Antibody Fv variants against the STAS domain of RsbRA

A lysine on a helix of the target, paired with glutamates of the antibody heavy chain, was the most distinctive residue of the site. The target was the STAS domain of the RsbT co-antagonist protein RsbRA from Bacillus subtilis. All complexes described here were modeled, so both the contacts and the binding outcomes are predictions rather than measurements.

Target sequence: SAPLIPVFENITVMPLVGTIDTERAKRIMENLLNGVVKHRSQVVLIDITGVPVVDTMVAHHIIQASEAVRLVGAKCLLAGIRPEIAQTIVNLGIDLSQVITKNTLQKGIQTALEMT

Starting Fv: VH: EVQLVESGGGLVQPGGSLRLSCAASGFNFSRYEMNWVRQAPGKGLEWVGEIEAKIYGGTTHYAESVKGRFTISRDDSKNSLYLQMNSLKTEDTAVYYCARDSYLIYDSGGYHETEFPWGQGTTVTVSS VL: DIVMTQTPLSLSVTPGQPASISCKSSQSLLNLYGNNLLNWVLQKPGQSPQRLIYEGSKRDSGVPDRFSGSGSGTDFTLKISRVEAEDVGVYYCMQTYLLLTFGQGTKLEIK

Modelled complex:
Amino acid sequence: SAPLIPVFENITVMPLVGTIDTERAKRIMENLLNGVVKHRSQVVLIDITGVPVVDTMVAHHIIQASEAVRLVGAKCLLAGIRPEIAQTIVNLGIDLSQVITKNTLQKGIQTALEMT
Amino acid sequence: EVQLVESGGGLVQPGGSLRLSCAASGFNFSRYEMNWVRQAPGKGLEWVGEIEAKIYGGTTHYAESVKGRFTISRDDSKNSLYLQMNSLKTEDTAVYYCARDSYLIYDSGGYHETEFPWGQGTTVTVSS
Amino acid sequence: DIVMTQTPLSLSVTPGQPASISCKSSQSLLNLYGNNLLNWVLQKPGQSPQRLIYEGSKRDSGVPDRFSGSGSGTDFTLKISRVEAEDVGVYYCMQTYLLLTFGQGTKLEIK
Repeated sequence: SAPLIPVFENITVMPLVGTIDTERAKRIMENLLNGVVKHRSQVVLIDITGVPVVDTMVAHHIIQASEAVRLVGAKCLLAGIRPEIAQTIVNLGIDLSQVITKNTLQKGIQTALEMT
Repeated sequence: EVQLVESGGGLVQPGGSLRLSCAASGFNFSRYEMNWVRQAPGKGLEWVGEIEAKIYGGTTHYAESVKGRFTISRDDSKNSLYLQMNSLKTEDTAVYYCARDSYLIYDSGGYHETEFPWGQGTTVTVSS
Repeated sequence: DIVMTQTPLSLSVTPGQPASISCKSSQSLLNLYGNNLLNWVLQKPGQSPQRLIYEGSKRDSGVPDRFSGSGSGTDFTLKISRVEAEDVGVYYCMQTYLLLTFGQGTKLEIK
């Protein structure tokens, strides 16, 4: 139940709220890809401001989602990585170097605008 | 308690250079985006530029009026933000403030914007 | 850039009387989640700026309840119900939606 919401021409946002388990990750992926096609997205932002815990499983799903979005011809950014989540990512040794990451949704939108 | 203390201001001639510092304490500096904001005598507040935390790419952005002349950097091991000012002009005369950017958090009350703490400022005077 | 326009630029108020300051932005500051990313900042004489109001209407810690913010989208208002001598200074609206921009400032004086 995480729809893609158009915020500017060719820029869509998927806000995620709550815990992400394997079953929810599958639905998120399906919605993401369908929404990219439906809205003809050039840039997609996945916003995790509302996700309380980011562990290695959640990070893996985010990386997979980013790769899938690229395969259908769009760019993907991860936004809403709060300082405490950023600290967790560093502590766990999670490598998000292949994903454009931003502190806030607003910074993600700014970056998306620069990319289009 | 969040504290931001600017230093390095002074008198410099046009065409000169000056490096400002902002010492941060009371928070994990390495995870925060930082801003420089200035105020010319008798004028309003003007954004100068920003620098992201390195985990977000460390990207900088600058106001058009300073682009190409000013460089923002950070040293996370020293909890310090820097503003290197080159090719200074008389219109760069101002009090320079550092500020920690706000962001959104999510809790039982929904999405909320966080604090936006300001430093005390350091004065730069560019005159012959 | 998002242009912020304040009115009035100067305001002279008898102590105990109300004051009102308007801020208009060149585009909506309402984000996807319903937050108005508009802030009011006060700079008292000889001091650094300090945030008073965030999200258009929420008071920062320690800000007296005589300060209130209202508005949404592009039109915002700061009100002081009873102006006191300590309220003297310059008030700025500041948006945190994109790269920071400020209104021109409103100088509040006691007459």

Numbering is sequential along each chain and follows no antibody scheme. Binder residues are marked heavy or light, and unmarked residues belong to the target. Each trial was compared with the baseline, the best design up to that point, which at first was the starting Fv.

In trial 1, heavy Y106→E in CDR-H3 was predicted to be tolerated, and the baseline was unchanged. The tyrosine had rested against V17, T49 and G50 in the target's loops, whereas the glutamate made no lasting contact. Light Y33 also lost its packing with P15 and L105, while heavy I55 gained P83. The tyrosine's contacts therefore appeared dispensable, or at least replaceable by contacts elsewhere.

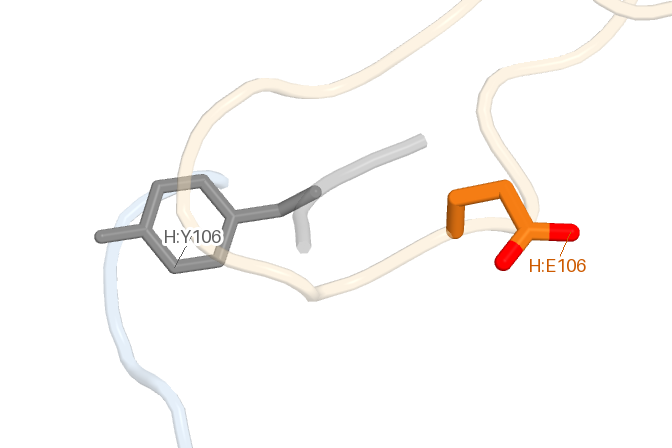
Heavy Y106→E is shown with the old binder laid onto the new pose, the old side chain gray and the new one orange; target residues, blue in close-ups, are too distant to be drawn here. These views use one predicted model apiece and draw its polar contacts as dashes; the discussion ignores those that don't recur across predictions.

Trial 2, heavy L104→A in CDR-H3, was predicted to bind far worse and was discarded. The leucine had only grazed T49, R82, T104 and Q106, yet the alanine variant could not be placed reliably on the target. Such faint contacts do not explain the loss. One possibility is that the leucine's bulk supported the shape of the loop.

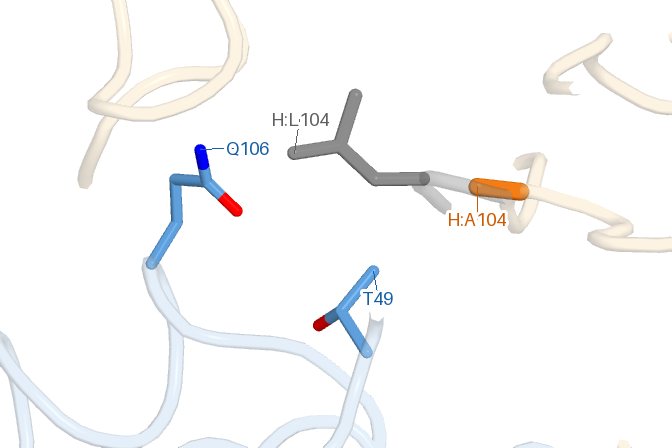
Heavy L104→A is shown with target T49 and Q106.

Heavy Y111→M, the CDR-H3 substitution of trial 3, was predicted to diminish binding and was not kept. Methionine lay against T49 as tyrosine had, but heavy Y106 lost contact with T49 and light L99 with Q110, while heavy I55 gained P83. A flexible chain may have braced this part of the interface less well than a rigid ring.

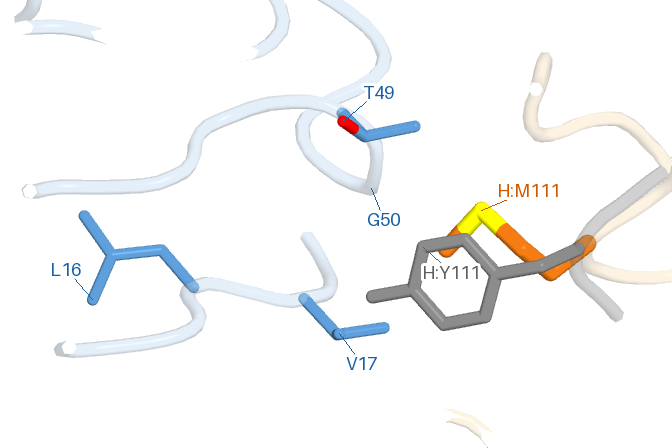
Heavy Y111→M is shown with target L16, V17, T49 and G50.

Trial 4 placed heavy Y111→L at the same position. It was expected to hurt, though with some doubt, and the tyrosine stayed. Leucine also reached T49, but heavy Y106 came away from V17 and T49, and light L32 from V13. Gains that included a salt bridge from heavy E52 to K107 did not seem to compensate. Since both replacements kept the T49 contact, the aromatic ring probably offered more than hydrophobic contact alone.

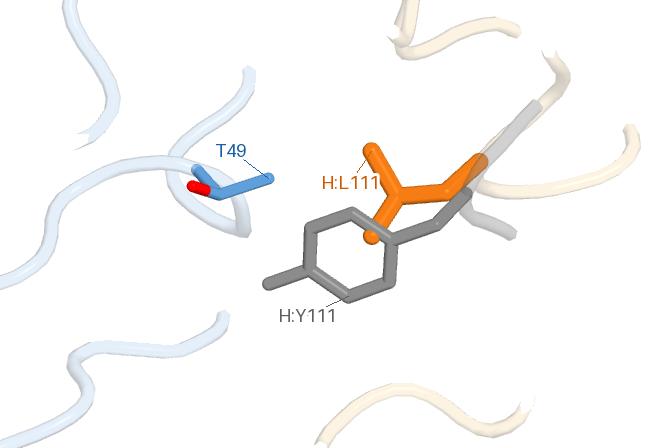
Heavy Y111→L appears beside target T49, with the old binder laid onto the new pose.

In trial 5, heavy Y103→W in CDR-H3 was predicted to be probably damaging and was set aside. Tyrosine had packed against P83, while tryptophan spread over R82, P83, N103 and T104, and heavy E33 gained a hydrogen bond to N103. These added contacts do not account for the result, although covering a largely polar patch with a bigger ring may have carried a cost.

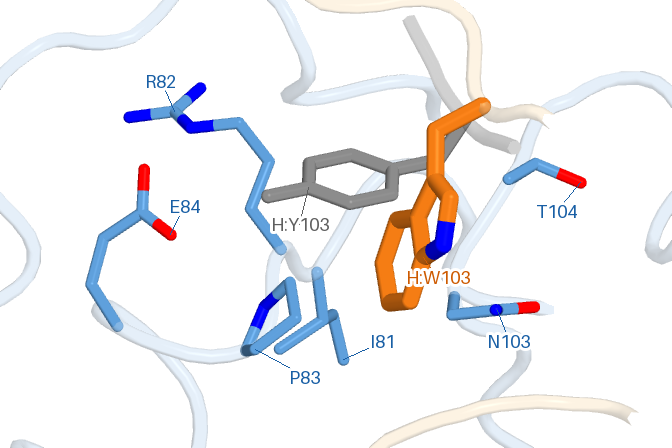
Heavy Y103→W is shown among target I81, R82, P83, E84, N103 and T104.

In trial 6, heavy I55→F in CDR-H2 was predicted to boost binding greatly, and this variant became the baseline. Isoleucine had touched A86 and I89 on a target helix. Phenylalanine kept those contacts and the backbone hydrogen bond to T101, and extended to I81 and V90. The larger ring plausibly filled a hydrophobic patch that isoleucine had covered only in part, without disturbing the backbone pairing.

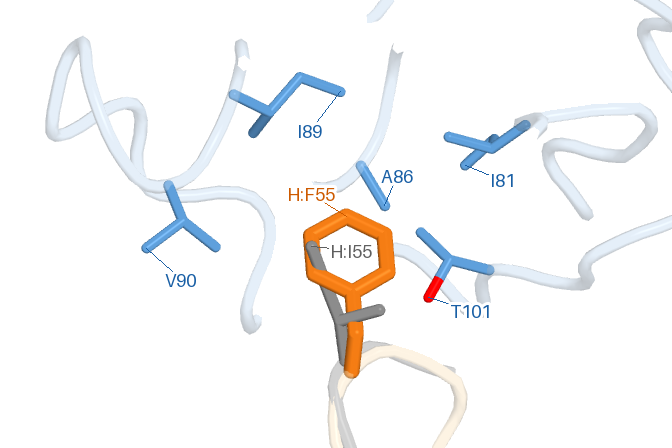
Heavy I55→F is shown with target I81, A86, I89, V90 and T101.

Trial 7, heavy I105→G in CDR-H3, was expected neither to help nor to hurt, so the isoleucine remained. Its packing against R82 gave way to only a glancing approach to T49 and R82, while heavy R31 gained contact with V90 and light Y97 with Q106. That the whole side chain could be removed suggested it contributed little.

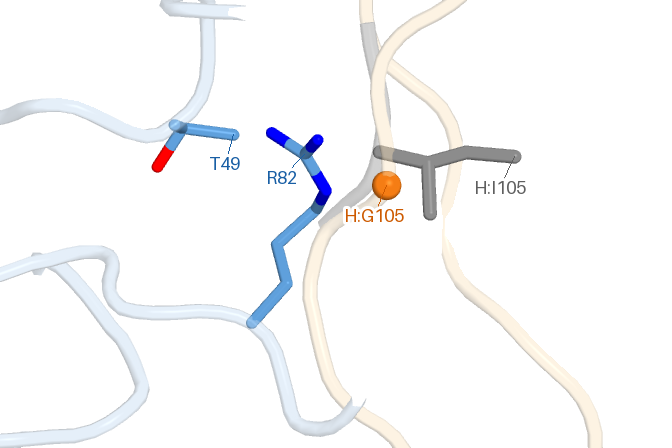
Heavy I105→G appears near target T49 and R82.

Light L37→Y in CDR-L1, tested in trial 8, was predicted to bind about as well as the baseline and was not adopted. Tyrosine preserved the leucine's packing against Q106 and added a hydrogen bond to it. Heavy E33 and heavy E52 gained polar contacts with N103 and K107, respectively, while heavy Y56 lost its packing with T101. The new bonds may have done little more than replace bonds to water.

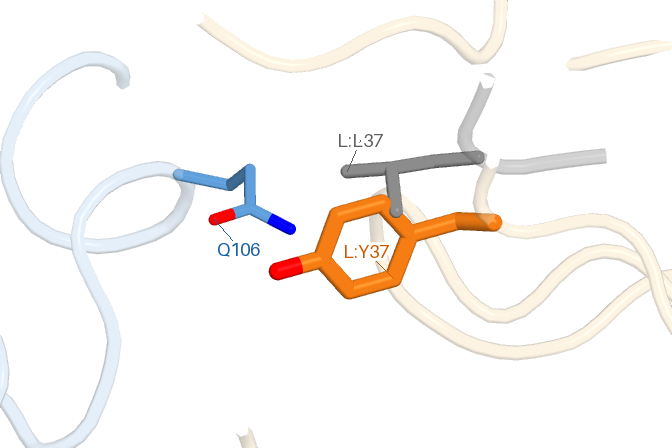
Light L37→Y is shown beside target Q106.

With heavy E50→W in CDR-H2, the variant of trial 9 was expected to be a weaker binder and was dropped. The glutamate had formed a salt bridge with K107, the helical lysine of the site. Tryptophan merely lay against it, and the salt bridge from heavy E33 to K107 disappeared too. New packing elsewhere, at V90, N103 and Q106, apparently could not make up for the lost charge pairing.

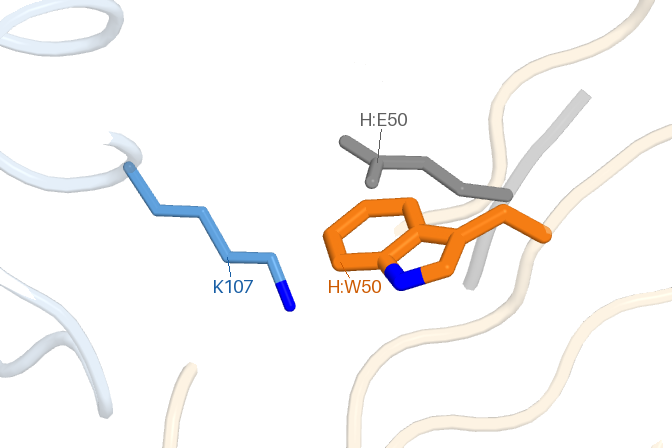
Heavy E50→W is shown beside target K107.

In trial 10, heavy G110→R in CDR-H3 was predicted to be neutral, and the baseline stood. Neither glycine nor arginine held a steady contact with the target, although heavy R31 picked up V90 and light Y97 picked up Q106. The long, charged side chain was presumably accommodated away from the interface.

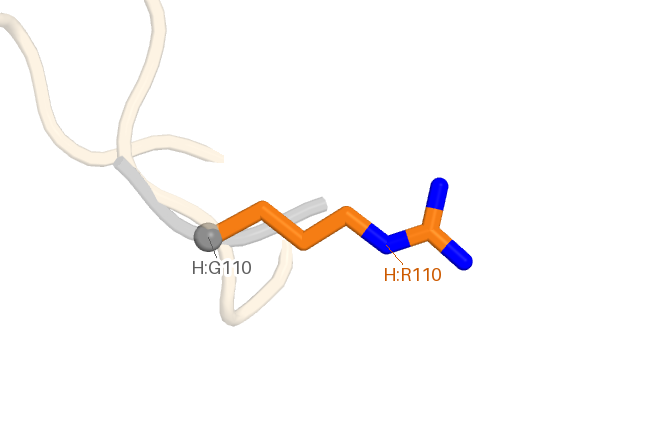
Heavy G110→R is shown with no target residue close enough to be drawn.

Trial 11, heavy Y103→I, was predicted to be severely damaging and was rejected. In this baseline the tyrosine packed against R82 and P83 and formed a hydrogen bond to E84. Isoleucine touched P83 and T104 and could not supply that bond. Heavy N28 also lost its hydrogen bond to Q87, heavy I105 left R82, and light-chain contacts shifted from I5 to V7 and F8. Taken with trial 5, this suggested that tyrosine's size and hydroxyl suited the position better than either a branched chain or a larger ring.

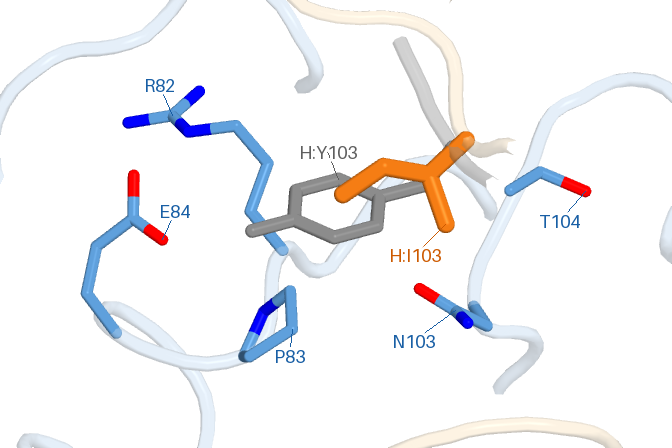
Heavy Y103→I is shown among target R82, P83, E84, N103 and T104.

Heavy R31→Y in CDR-H1, the substitution of trial 12, was predicted to be slightly advantageous and joined heavy F55 in the baseline. Arginine had packed against P83 and Q87 and formed a hydrogen bond to Q87. Tyrosine gave up that bond but lay along P83, A86, Q87 and V90. Elsewhere, light Y97 gained Q106 and heavy I105 lost R82. A flat ring likely suited this mostly nonpolar helix face, with the lost bond perhaps limiting the gain.

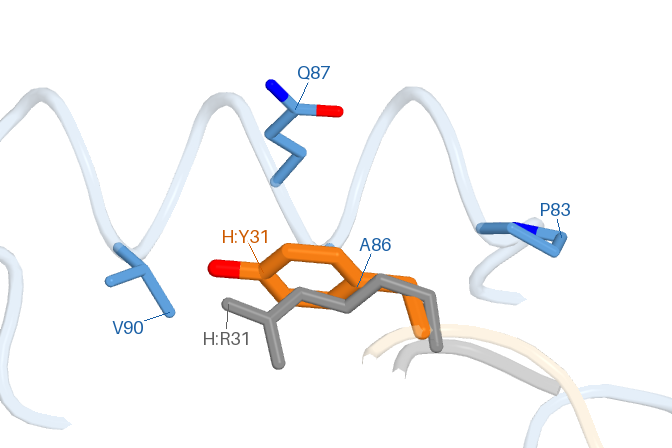
Heavy R31→Y is shown with target P83, A86, Q87 and V90.

In trial 13, light L37→H was expected to make little difference, and leucine was retained. Histidine exchanged packing against Q106 for a hydrogen bond to it. Light L98 gained contact with Q106, heavy L104 with T49 and heavy E33 with N103. With leucine, tyrosine and histidine faring alike, the position showed no clear preference between packing and hydrogen bonding.

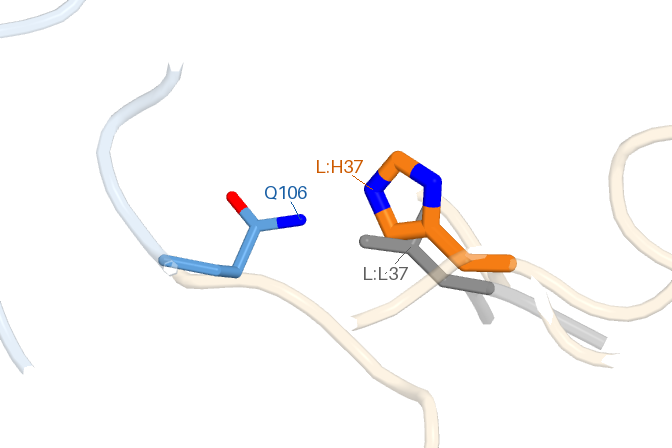
Light L37→H appears beside target Q106.

Trial 14, heavy E33→D in CDR-H1, was predicted to bind better and was carried into the baseline. Aspartate kept the glutamate's salt bridge with K107. In addition, heavy D101 formed a salt bridge with the same lysine, and heavy Y56 gained contact with A86. The shorter acid may have let K107 settle where the surrounding carboxylates could reach it together.

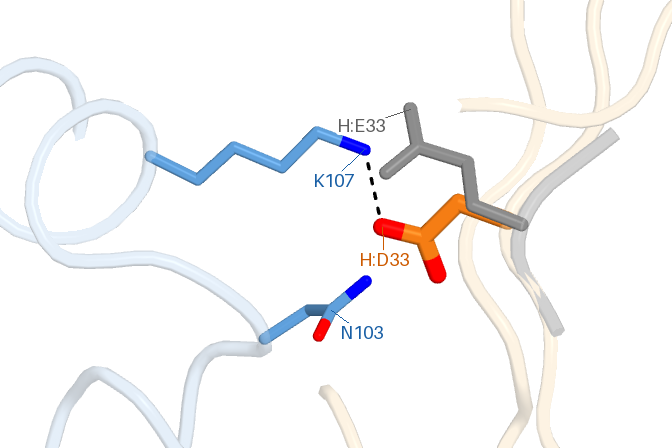
Heavy E33→D is shown with target N103 and K107.

In trial 15, heavy D101→W in CDR-H3 was predicted to be tolerated without benefit, and the aspartate was kept. Its salt bridge to K107 was replaced by packing against the lysine. Heavy Y56 gained a hydrogen bond to the backbone of R82, while light Y33 lost packing with P15 and D47. Unlike in trial 9, the other salt bridges to K107 survived, which may explain the milder result. It also suggested that the bridge from heavy D101 might not alone explain trial 14.

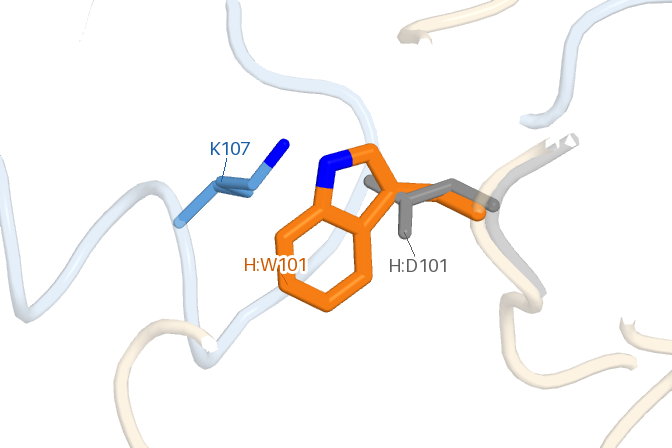
Heavy D101→W is shown beside target K107.

The best design overall was that of trial 14, which combined heavy R31→Y, heavy E33→D and heavy I55→F. It was expected to be a far stronger binder than the starting Fv, and its interface was modeled with confidence.

Final Fv: VH: EVQLVESGGGLVQPGGSLRLSCAASGFNFSYYDMNWVRQAPGKGLEWVGEIEAKFYGGTTHYAESVKGRFTISRDDSKNSLYLQMNSLKTEDTAVYYCARDSYLIYDSGGYHETEFPWGQGTTVTVSS VL: DIVMTQTPLSLSVTPGQPASISCKSSQSLLNLYGNNLLNWVLQKPGQSPQRLIYEGSKRDSGVPDRFSGSGSGTDFTLKISRVEAEDVGVYYCMQTYLLLTFGQGTKLEIK

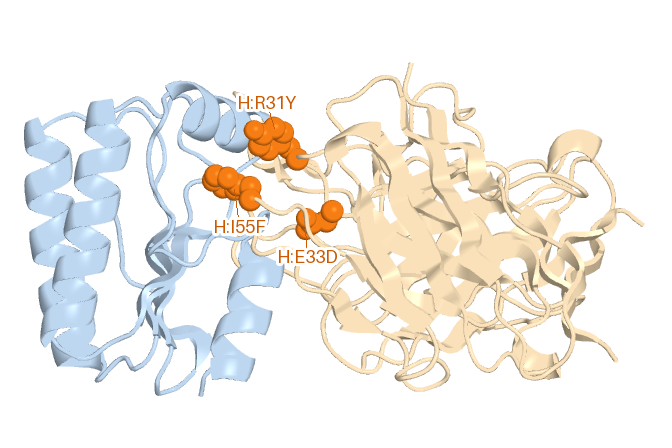
The whole final complex is shown with the target pale blue, the binder pale orange and the side chains that differ from the start as orange spheres.

Taken together, the predictions favored aromatic side chains against the nonpolar surface running from I81 to V90. Phenylalanine at heavy 55 gave the largest predicted gain, and tyrosine at heavy 31 a slight one. Around K107 they favored acids, particularly aspartate at heavy 33 and glutamate at heavy 50. In CDR-H3 they favored retaining tyrosine at heavy 103 and heavy 111 and leucine at heavy 104. Heavy E52 and heavy Y56 at K102, and light L32 and light Y33 at L105, also formed part of the modeled interface but were not varied.

The predictions argued most strongly against shrinking heavy L104 to alanine or replacing heavy Y103 with isoleucine, and also against tryptophan at heavy 50 and the loss of the ring at heavy 111. They were indifferent to the substitutions tried at heavy 101, 105, 106 and 110 and at light 37. Extra contacts alone were a poor guide: larger rings were predicted to help on the nonpolar helix face, but brought no advantage against the polar and charged residues nearby.